The starting design is a nanobody with no reliably predicted position on its target, pyridoxal 5'-phosphate synthase from Galerucinae. All structures and changes in binding described here are computed, not measured.

Target sequence: MLLGNKTFSSFIGYFSIKRLLTMEESSGLSFINLKDSISPFELVAEWFQEAAKFGITSHFFNLATCKKSGEVSNRSLLLHDFVNNSFRFITSEKSLKGHDMDENPNVAACFLLKYLNDEKSPVIRQIRCQGSVIKLPYEETAKYYEKDPLFSQIRSHICKQGEKVDWNELKVKHDELLKQVKSGLKLKMPEYQVGYEIHPRCFDFYHSIGSEIADRIIFEKSSDGSWSFHRVAT

Starting design: QVQLQESGGGLVQPGGSLRLSCAASGSNLSISAVGWYRQAPGKQREPVAISIFATFISYAEPVKGRFTISRDNAQNKVYLQMNSLKPEDTAVYYCWLSFLYEEPSSWGQGTQVTVSS

A model of the two together, with the target as the first chain:
């Protein structure tokens, strides 16, 4: 059992030093480095691209919508595209969110990016924005729809989102339509499947690493279309 | 399961050009992200170019201005145009694709690029 006095002492010392170095009580301040970027969209691109290095390549986001009454609801959606500094997604115009956006085009979106970096430290980033939505033309939206997965295409035809359903009736409709598609039917986008485009007017970037207090930067669009920013407390 | 096939590698002199392509089969879904990575002997795989949608494109510093990523969404193909090649660009080049609603693809076999006289 004797490992030598030096070896045994080194082993005990290593554990003691490691215990001190891995203190749960560590603290610090995270930092958002705004290199040469003066546009919030360049920061969005940088953060999406960094997350992609660590396997985060599908960008779900939470979308908050609001009735004129002030009643708010939210849900997670998949981002379909980013074009002309605007975020694009597809949903049913007949859904709760579709009705909300018809009465009140103001929306808020939150993208959550969570991963381990090269140093194995947890990174948590949020990209929040507020803006307004507009509808996309049918033909432009249909290009996205044609590339959607089969289950999403079928859902657009058999589900009236939010309505009460009988599961067995829905199963019959699903199985019947799936059979037709497997026999060669090409599904066409329903008129109530609508593409929306979010036009941001402000951004809120939140960044933390490990046990550090998050850093946070607000971008606001001026009336002349330029963007200004300032750091805020979390 | 999406299958990836990289191609277009080969032996080229310094200053030469190659165009790599990556074709996907087994999916007709929209491409959300594209990555080109490379691995030199004895080194870890490193990012070379990443495209999120068509508009968010990033290049590693050593290749900026020399390499260009592009895609043909109608054919589900992705390209890496490599100009002004240097010996330090010698590596196996890999692509990966991410489609909406799916996890990123597995790595393929890669394509060898060798830059020497």
């Amino acid at each position: 059992m004797l490992l030598g006095n030096k070896t045994f002492s080194s082993f005990i010392g290593y554990f003691s030093i490691k215990r001190l170095l891995t203190m749960e009580e560590s603290s610090g301040l995270s930092f958002i480095n705004l290199k040469d970027s003066i546009s919030p969209f360049e920061l969005v691109a940088e953060w999406f691209q960094e997350a992609a290095k660590f396997g985060i390549t599908s960008h779900f986001f939470n979308l908050a919508t609001c009735k004129k009454s002030g009643e708010v609801s939210n849900r997670s959606l998949l981002l379909h595209d980013f074009v002309n500094n605007s975020f694009r997604f597809i949903t049913s115009e007949k859904s709760l969110k579709g009705h909300d956006m018809d009465e009140n085009p103001n929306v808020a979106a939150c993208f959550l990016l969570k991963y381990l970096n090269d140093e194995k430290s947890p990174v948590i980033r949020q990209i929040r924005c507020q803006g307004s939505v507009i509808k996309l033309p049918y033909e432009e939206t249909a290009k996205y729809y044609e590339k959607d997965p089969l289950f999403s295409q079928i859902r657009s035809h058999i589900c009236k989102q939010g309505e009460k359903v009988d599961w067995n009736e829905l199963k019959v409709k699903h199985d019947e339509l799936l059979k037709q598609v497997k026999s060669g039917l090409k599904l066409k986008m329903p008129e109530y499947q609508v593409g929306y485009e979010i036009h941001p007017r402000c951004f809120d970037f939140y960044h933390s690493i490990g046990s550090e207090i998050a850093d946070r930067i607000i971008f606001e669009k001026s009336s002349d279309g330029s963007w200004s920013f300032h750091r805020v407390a979390t | 399961q999406v299958q990836l096939q990289e191609s277009g590698g080969g032996l080229v002199q310094p200053g030469g050009s190659l165009r790599l392509s990556c074709a996907a089969s087994g999916s007709n879904l929209s491409i959300s992200a594209v990555g080109w990575y490379r691995q030199a002997p004895g080194k870890q795989r490193e990012p070379v170019a990443i495209s999120i949608f068509a508009t968010f494109i990033s290049y590693a510093e050593p290749v900026k201005g020399r390499f260009t990523i592009s895609r043909d969404n109608a054919q589900n193909k992705v390209y890496l145009q490599m100009n002004s090649l240097k010996p330090e660009d010698t590596a196996v080049y890999y692509c990966w694709l991410s489609f909406l609603y799916e996890e990123p693809s597995s790595w393929g076999q890669g394509t060898q690029v060798t830059v020497s006289s």

Residues are numbered sequentially along each chain, not by an antibody scheme. Each variant is built from and compared with the reference, the best design so far.

## Variant 1

What does A33Y/F53N do in CDR1 and CDR2?

Result: The pair is predicted to be damaging. One loop gains an aromatic ring and the other loses one, but neither design is placed reliably enough for contacts to explain the outcome.

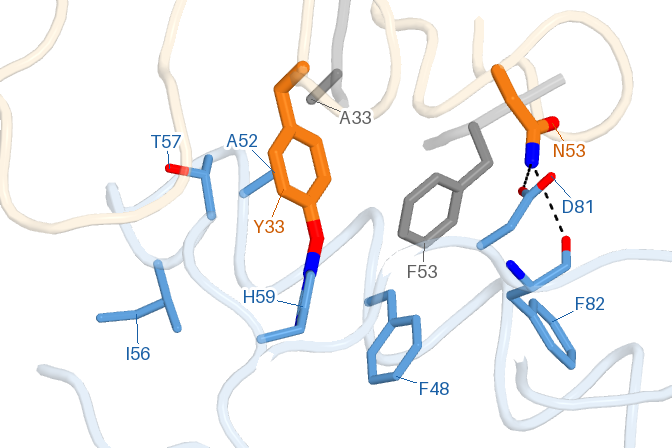
A33Y/F53N near target Phe48, Ala52, Thr57 and Phe82, with old side chains gray, new ones orange and target residues blue. Each close-up shows one of several predicted models, with close polar atoms joined by dashes; the discussion ignores those that don't recur across predictions.

## Variant 2

How does S58G/F99G, in CDR2 and CDR3, fare?

Result: It is predicted to be tolerated, without improving on the reference. The binder now has a defined position, though its Gly58 only grazes target Gln49 and its Gly99 makes no consistent contact.

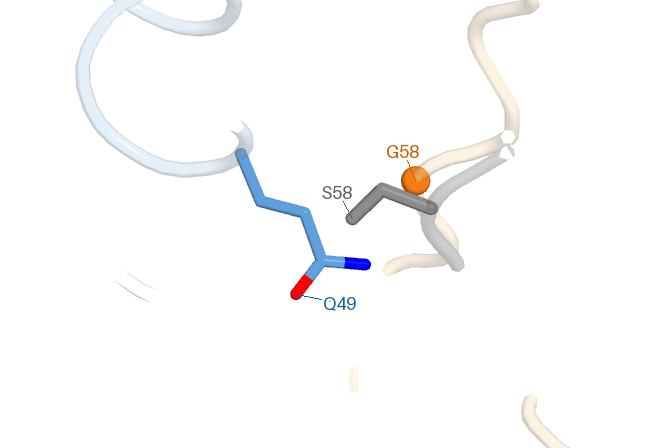
S58G beside target Gln49, with the old binder overlaid on the new pose.

## Variant 3

What follows from larger CDR1 side chains in S30W/A33K?

Result: The variant scores about level with the reference and is not kept. Binder Trp30 lies against target Lys143, Tyr144 and Lys147, and binder Lys33 meets target Ala52. Plausible contacts alone do not guarantee a predicted gain.

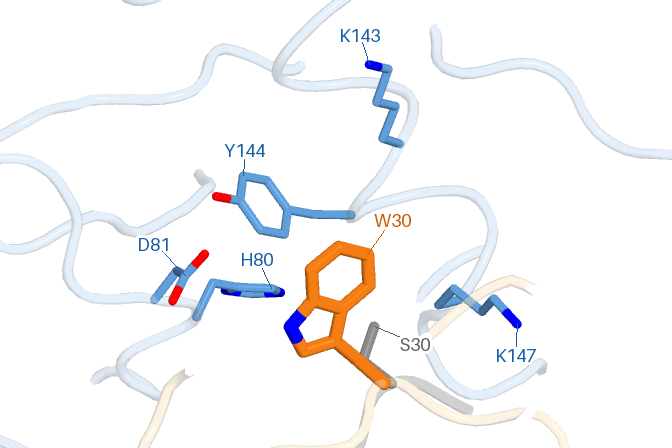
S30W with target Lys143, Tyr144 and Lys147.

## Variant 4

How does S30N/I50L, in CDR1 and CDR2, compare?

Result: It is computed to be unfavorable, so the starting design remains the reference. Both mutations are chemically modest, and without a dependable pose the cause stays open.

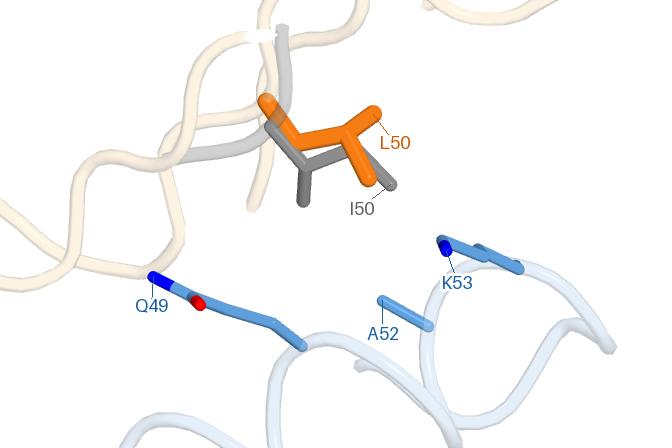
I50L near target Gln49, Ala52 and Lys53.

## Variant 5

What happens when F56L removes a ring from CDR2?

Result: The modelled interaction gets stronger, and this variant becomes the reference. The binder takes up a defined position, with its Leu56 against target Ala45 and Phe48 on a helix and Phe82 on a strand. A smaller, branched side chain probably fits this hydrophobic patch more easily than a rigid ring.

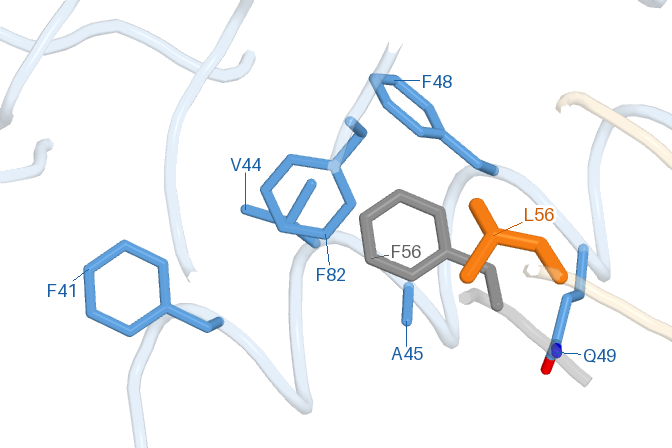
F56L among target Ala45, Phe48, Gln49 and Phe82.

## Variant 6

Does N28I in CDR1 change the prediction?

Result: The mutation is predicted to be tolerated, but is not carried forward. Binder Asn28 touches target Lys147 and Asp148 and hydrogen-bonds to the Lys147 backbone, whereas Ile28 finds no lasting partner. Binder Leu100 also leaves target Phe60, so these contacts appear dispensable.

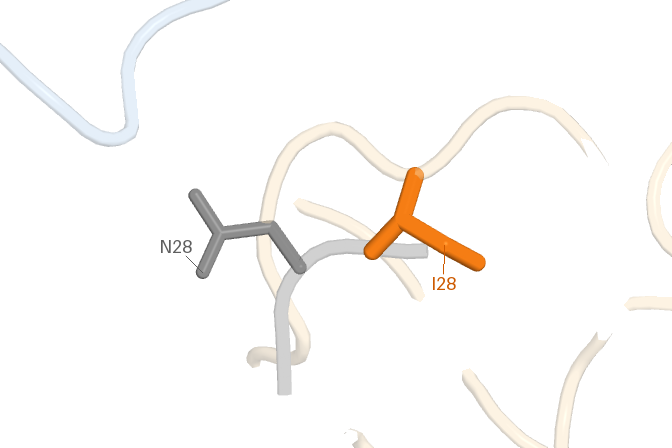
N28I with the old binder overlaid on the new pose and no target residue close enough to draw.

## Variant 7

What is the effect of I57V/S105Q, in CDR2 and CDR3?

Result: The pair is predicted to be advantageous and joins F56L in the reference. Binder Val57 only brushes target Gln49, as isoleucine does. Binder Gln105 just reaches target Gly55, while Ser105 has no consistent contact.

The pose shifts, however. Binder Phe99 gains a hydrogen bond from its backbone to target Ser58, and binder Tyr101 meets target Leu78. Binder Asn28 and Ser30 leave target Lys147, with Ser30 moving onto target Pro149. The benefit may come from this repositioning, and neither mutation can be credited alone.

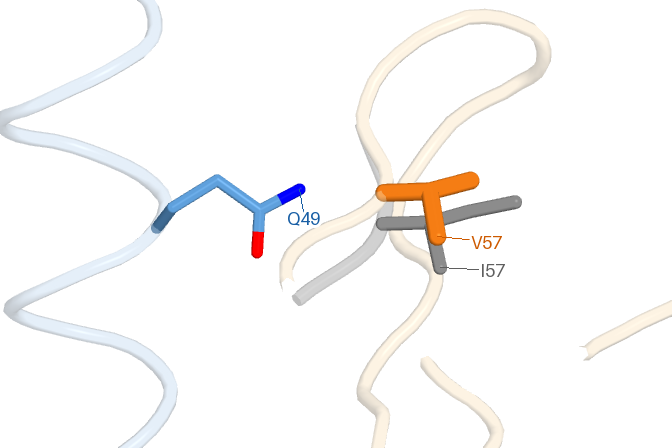
I57V beside target Gln49.

## Variant 8

How does CDR2 respond to I50R/L56F?

Result: The pair is predicted to destabilize the complex severely. In the reference, binder Ile50 rests on target Ala52 and Lys53. Binder Leu56 contacts target Ala45, Phe48, Gln49 and Phe82, with its backbone hydrogen-bonded to Gln49. The variant can no longer be placed reliably. A positive charge near target Lys53 and the returning ring could each contribute.

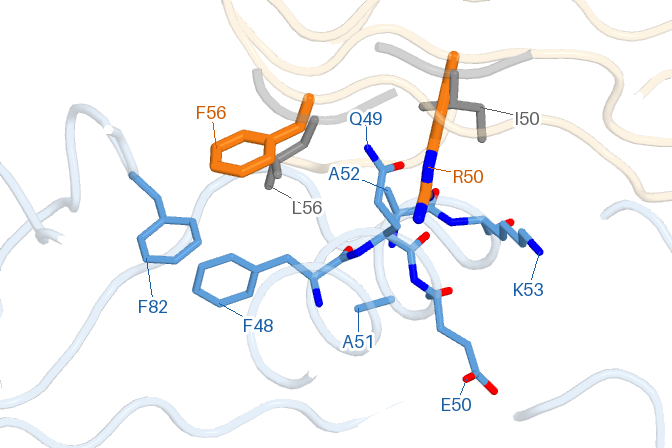
I50R/L56F overlaid on the earlier design's pose, near target Phe48, Gln49, Ala52, Lys53 and Phe82.

## Variant 9

Where does S32T/E102S, in CDR1 and CDR3, rank?

Result: It scores below the reference. Binder Ser32 lightly touches target Thr57 and Ser58, while Thr32 grazes only Thr57. The backbone hydrogen bond from binder Glu102 to target Ser58 fades to a faint contact with Ser102. That loss may outweigh a new backbone bond between binder Ser30 and target Lys147, though the mutations are not tested separately.

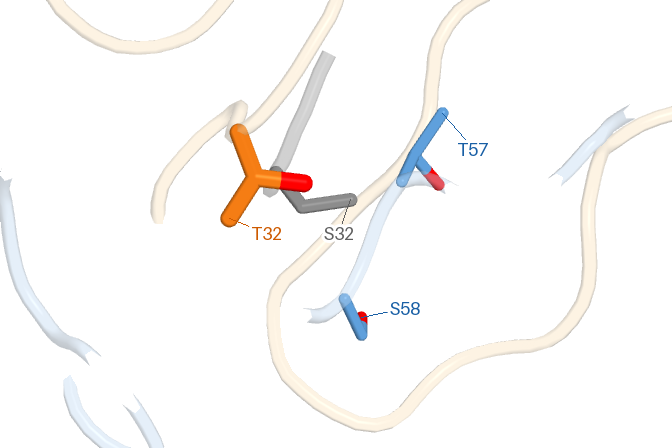
S32T next to target Thr57 and Ser58.

## Variant 10

What comes of V57P/E102F, in CDR2 and CDR3?

Result: The modelled interaction gets weaker. Binder Pro57, like valine, hardly reaches target Gln49. Binder Phe102 keeps the backbone bond to target Ser58 and adds contact with target Pro149.

Yet the pose shifts. Binder Ile50 and Leu56 part from target Ala52 and Phe48, respectively, and binder Thr55 loses its hydrogen bond to the target Phe82 backbone. Proline's restricted backbone or the new ring may be pulling CDR2 out of place.

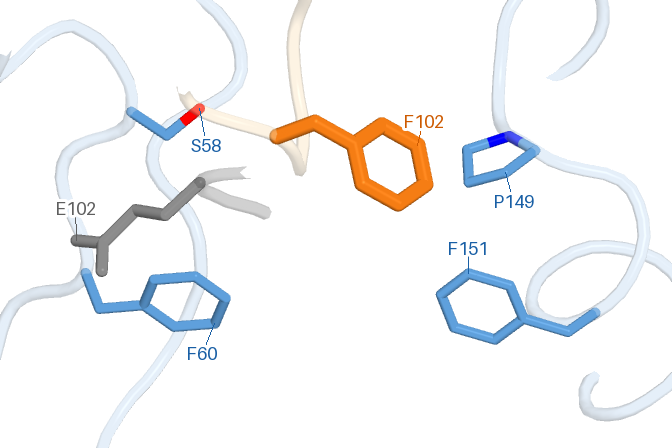
E102F with target Ser58, Phe60, Pro149 and Phe151.

## Variant 11

What does a positive charge from S58R do in CDR2?

Result: The mutation is computed to be unfavorable. Either side chain contacts target Gln49, but with arginine the binder moves. It gains contacts around target Lys147, while its Ile50 leaves target Ala52 and its Tyr101 leaves target Phe60. The long, charged side chain seems hard to accommodate beside this helix.

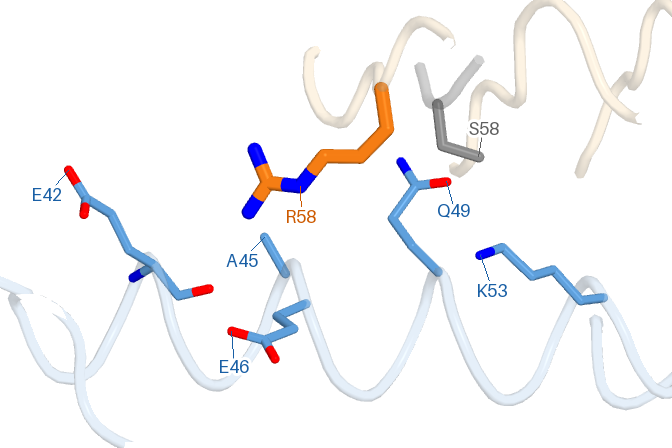
S58R near target Glu42, Ala45, Glu46, Gln49 and Lys53.

## Variant 12

How does A54S/P104R, in CDR2 and CDR3, perform?

Result: It is predicted to stabilize the complex greatly and becomes the reference. Binder Ala54 only skims target Asp81, whereas Ser54 hydrogen-bonds to it through both backbone and side chain. A small hydroxyl donor is a natural partner for a carboxylate.

Elsewhere, binder Tyr37 gains a hydrogen bond to the target Lys53 backbone. Binder Ile52 and Leu56 leave target Phe48, and binder Thr55 loses its bond to target Phe82. Neither proline nor arginine at binder position 104 holds a target contact. Ser54 is therefore the likelier cause, although replacing proline could reshape CDR3.

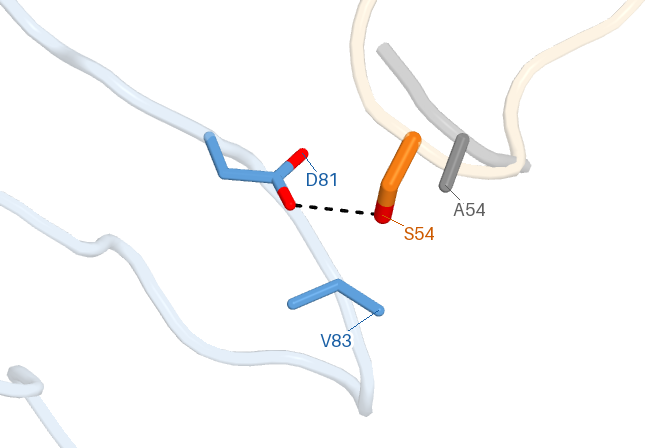
A54S beside target Asp81 and Val83.

## Variant 13

What happens with L100R in CDR3?

Result: The mutation is predicted to be damaging. Binder Arg100 keeps leucine's contact with target Leu78 and adds a salt bridge to target Asp148. However, binder Ser30 loses its hydrogen bond to the target Lys147 backbone, and binder Ser32 loses both bonding and packing with target Thr57. The new charge pair apparently fails to repay the disruption of CDR1.

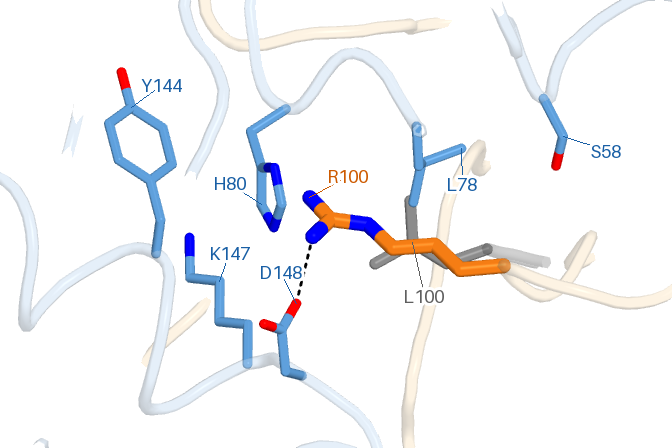
L100R with target Leu78, Lys147 and Asp148.

## Variant 14

How does L56M/F99Y, in CDR2 and CDR3, compare?

Result: The modelled interaction is essentially unchanged, and the reference stands. Binder Met56 retains leucine's contacts with target Ala45 and Gln49 and also reaches Phe48 and Phe82. Either ring at binder position 99 only grazes target Ser58. Losses elsewhere may offset the added packing: binder Tyr37 and Ile50 let go of target Lys53, and binder Phe53 leaves target His80.

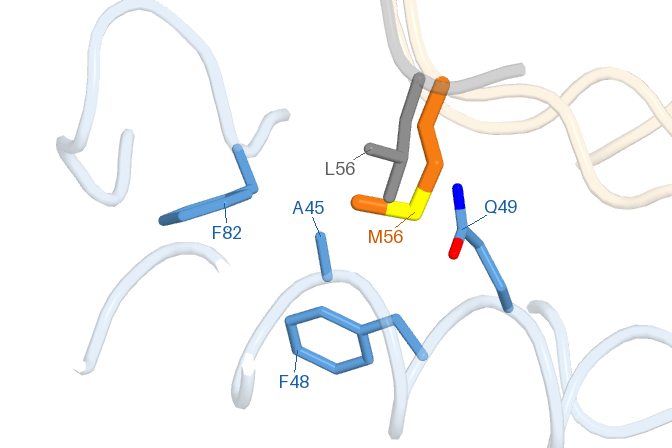
L56M among target Ala45, Phe48, Gln49 and Phe82.

## The best design

Variant 12 is the overall best, carrying A54S/F56L/I57V/P104R/S105Q. It scores far above the starting design, and its interface is predicted with confidence.

Final sequence: QVQLQESGGGLVQPGGSLRLSCAASGSNLSISAVGWYRQAPGKQREPVAISIFSTLVSYAEPVKGRFTISRDNAQNKVYLQMNSLKPEDTAVYYCWLSFLYEERQSWGQGTQVTVSS

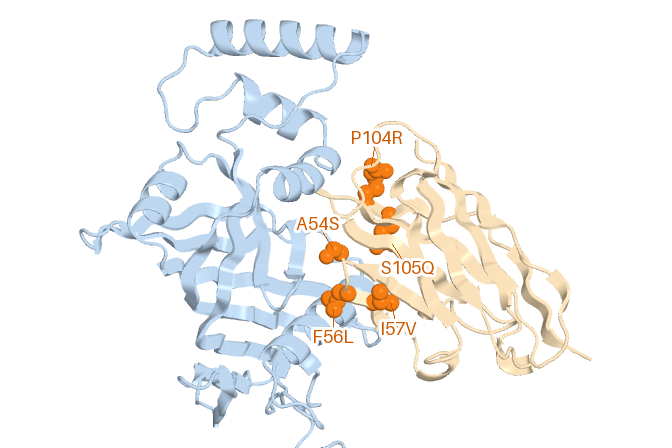
The final complex, with the target pale blue, the binder pale orange and side chains that differ from the start as orange spheres.

## What this target wants from a binder

The predictions favor a CDR2 that spans the target helix around Gln49 and the strand around Asp81. At binder position 56 they prefer a nonaromatic hydrophobic side chain: leucine is the only mutation that helps alone, and methionine is tolerated alongside F99Y. At binder position 54, a small hydrogen-bond donor appears to suit target Asp81. Binder Ile50 supplies nonpolar contact with target Ala52 and Lys53.

Two binder aromatics make broad contacts in the model. Phe53 lies against target Phe48, His59 and Leu79 through Phe82. Tyr101 sits among target Phe60, Leu78, Pro149 and Phe151 and hydrogen-bonds to Ser152. Small polar binder residues add further bonds, Ser30 to the target Lys147 backbone and Ser32 and Ser98 to target Thr57, which binder Trp96 also contacts. These roles are inferred from the structure, since none of these residues is mutated alone.

The predictions disfavor arginine at binder positions 58 and 100. Paired mutations also cast doubt on binder Arg50, Asn53 and Pro57, and on replacing Glu102. Overall, they favor modest changes in side-chain fit over bulky additions that gain a local contact while loosening another loop.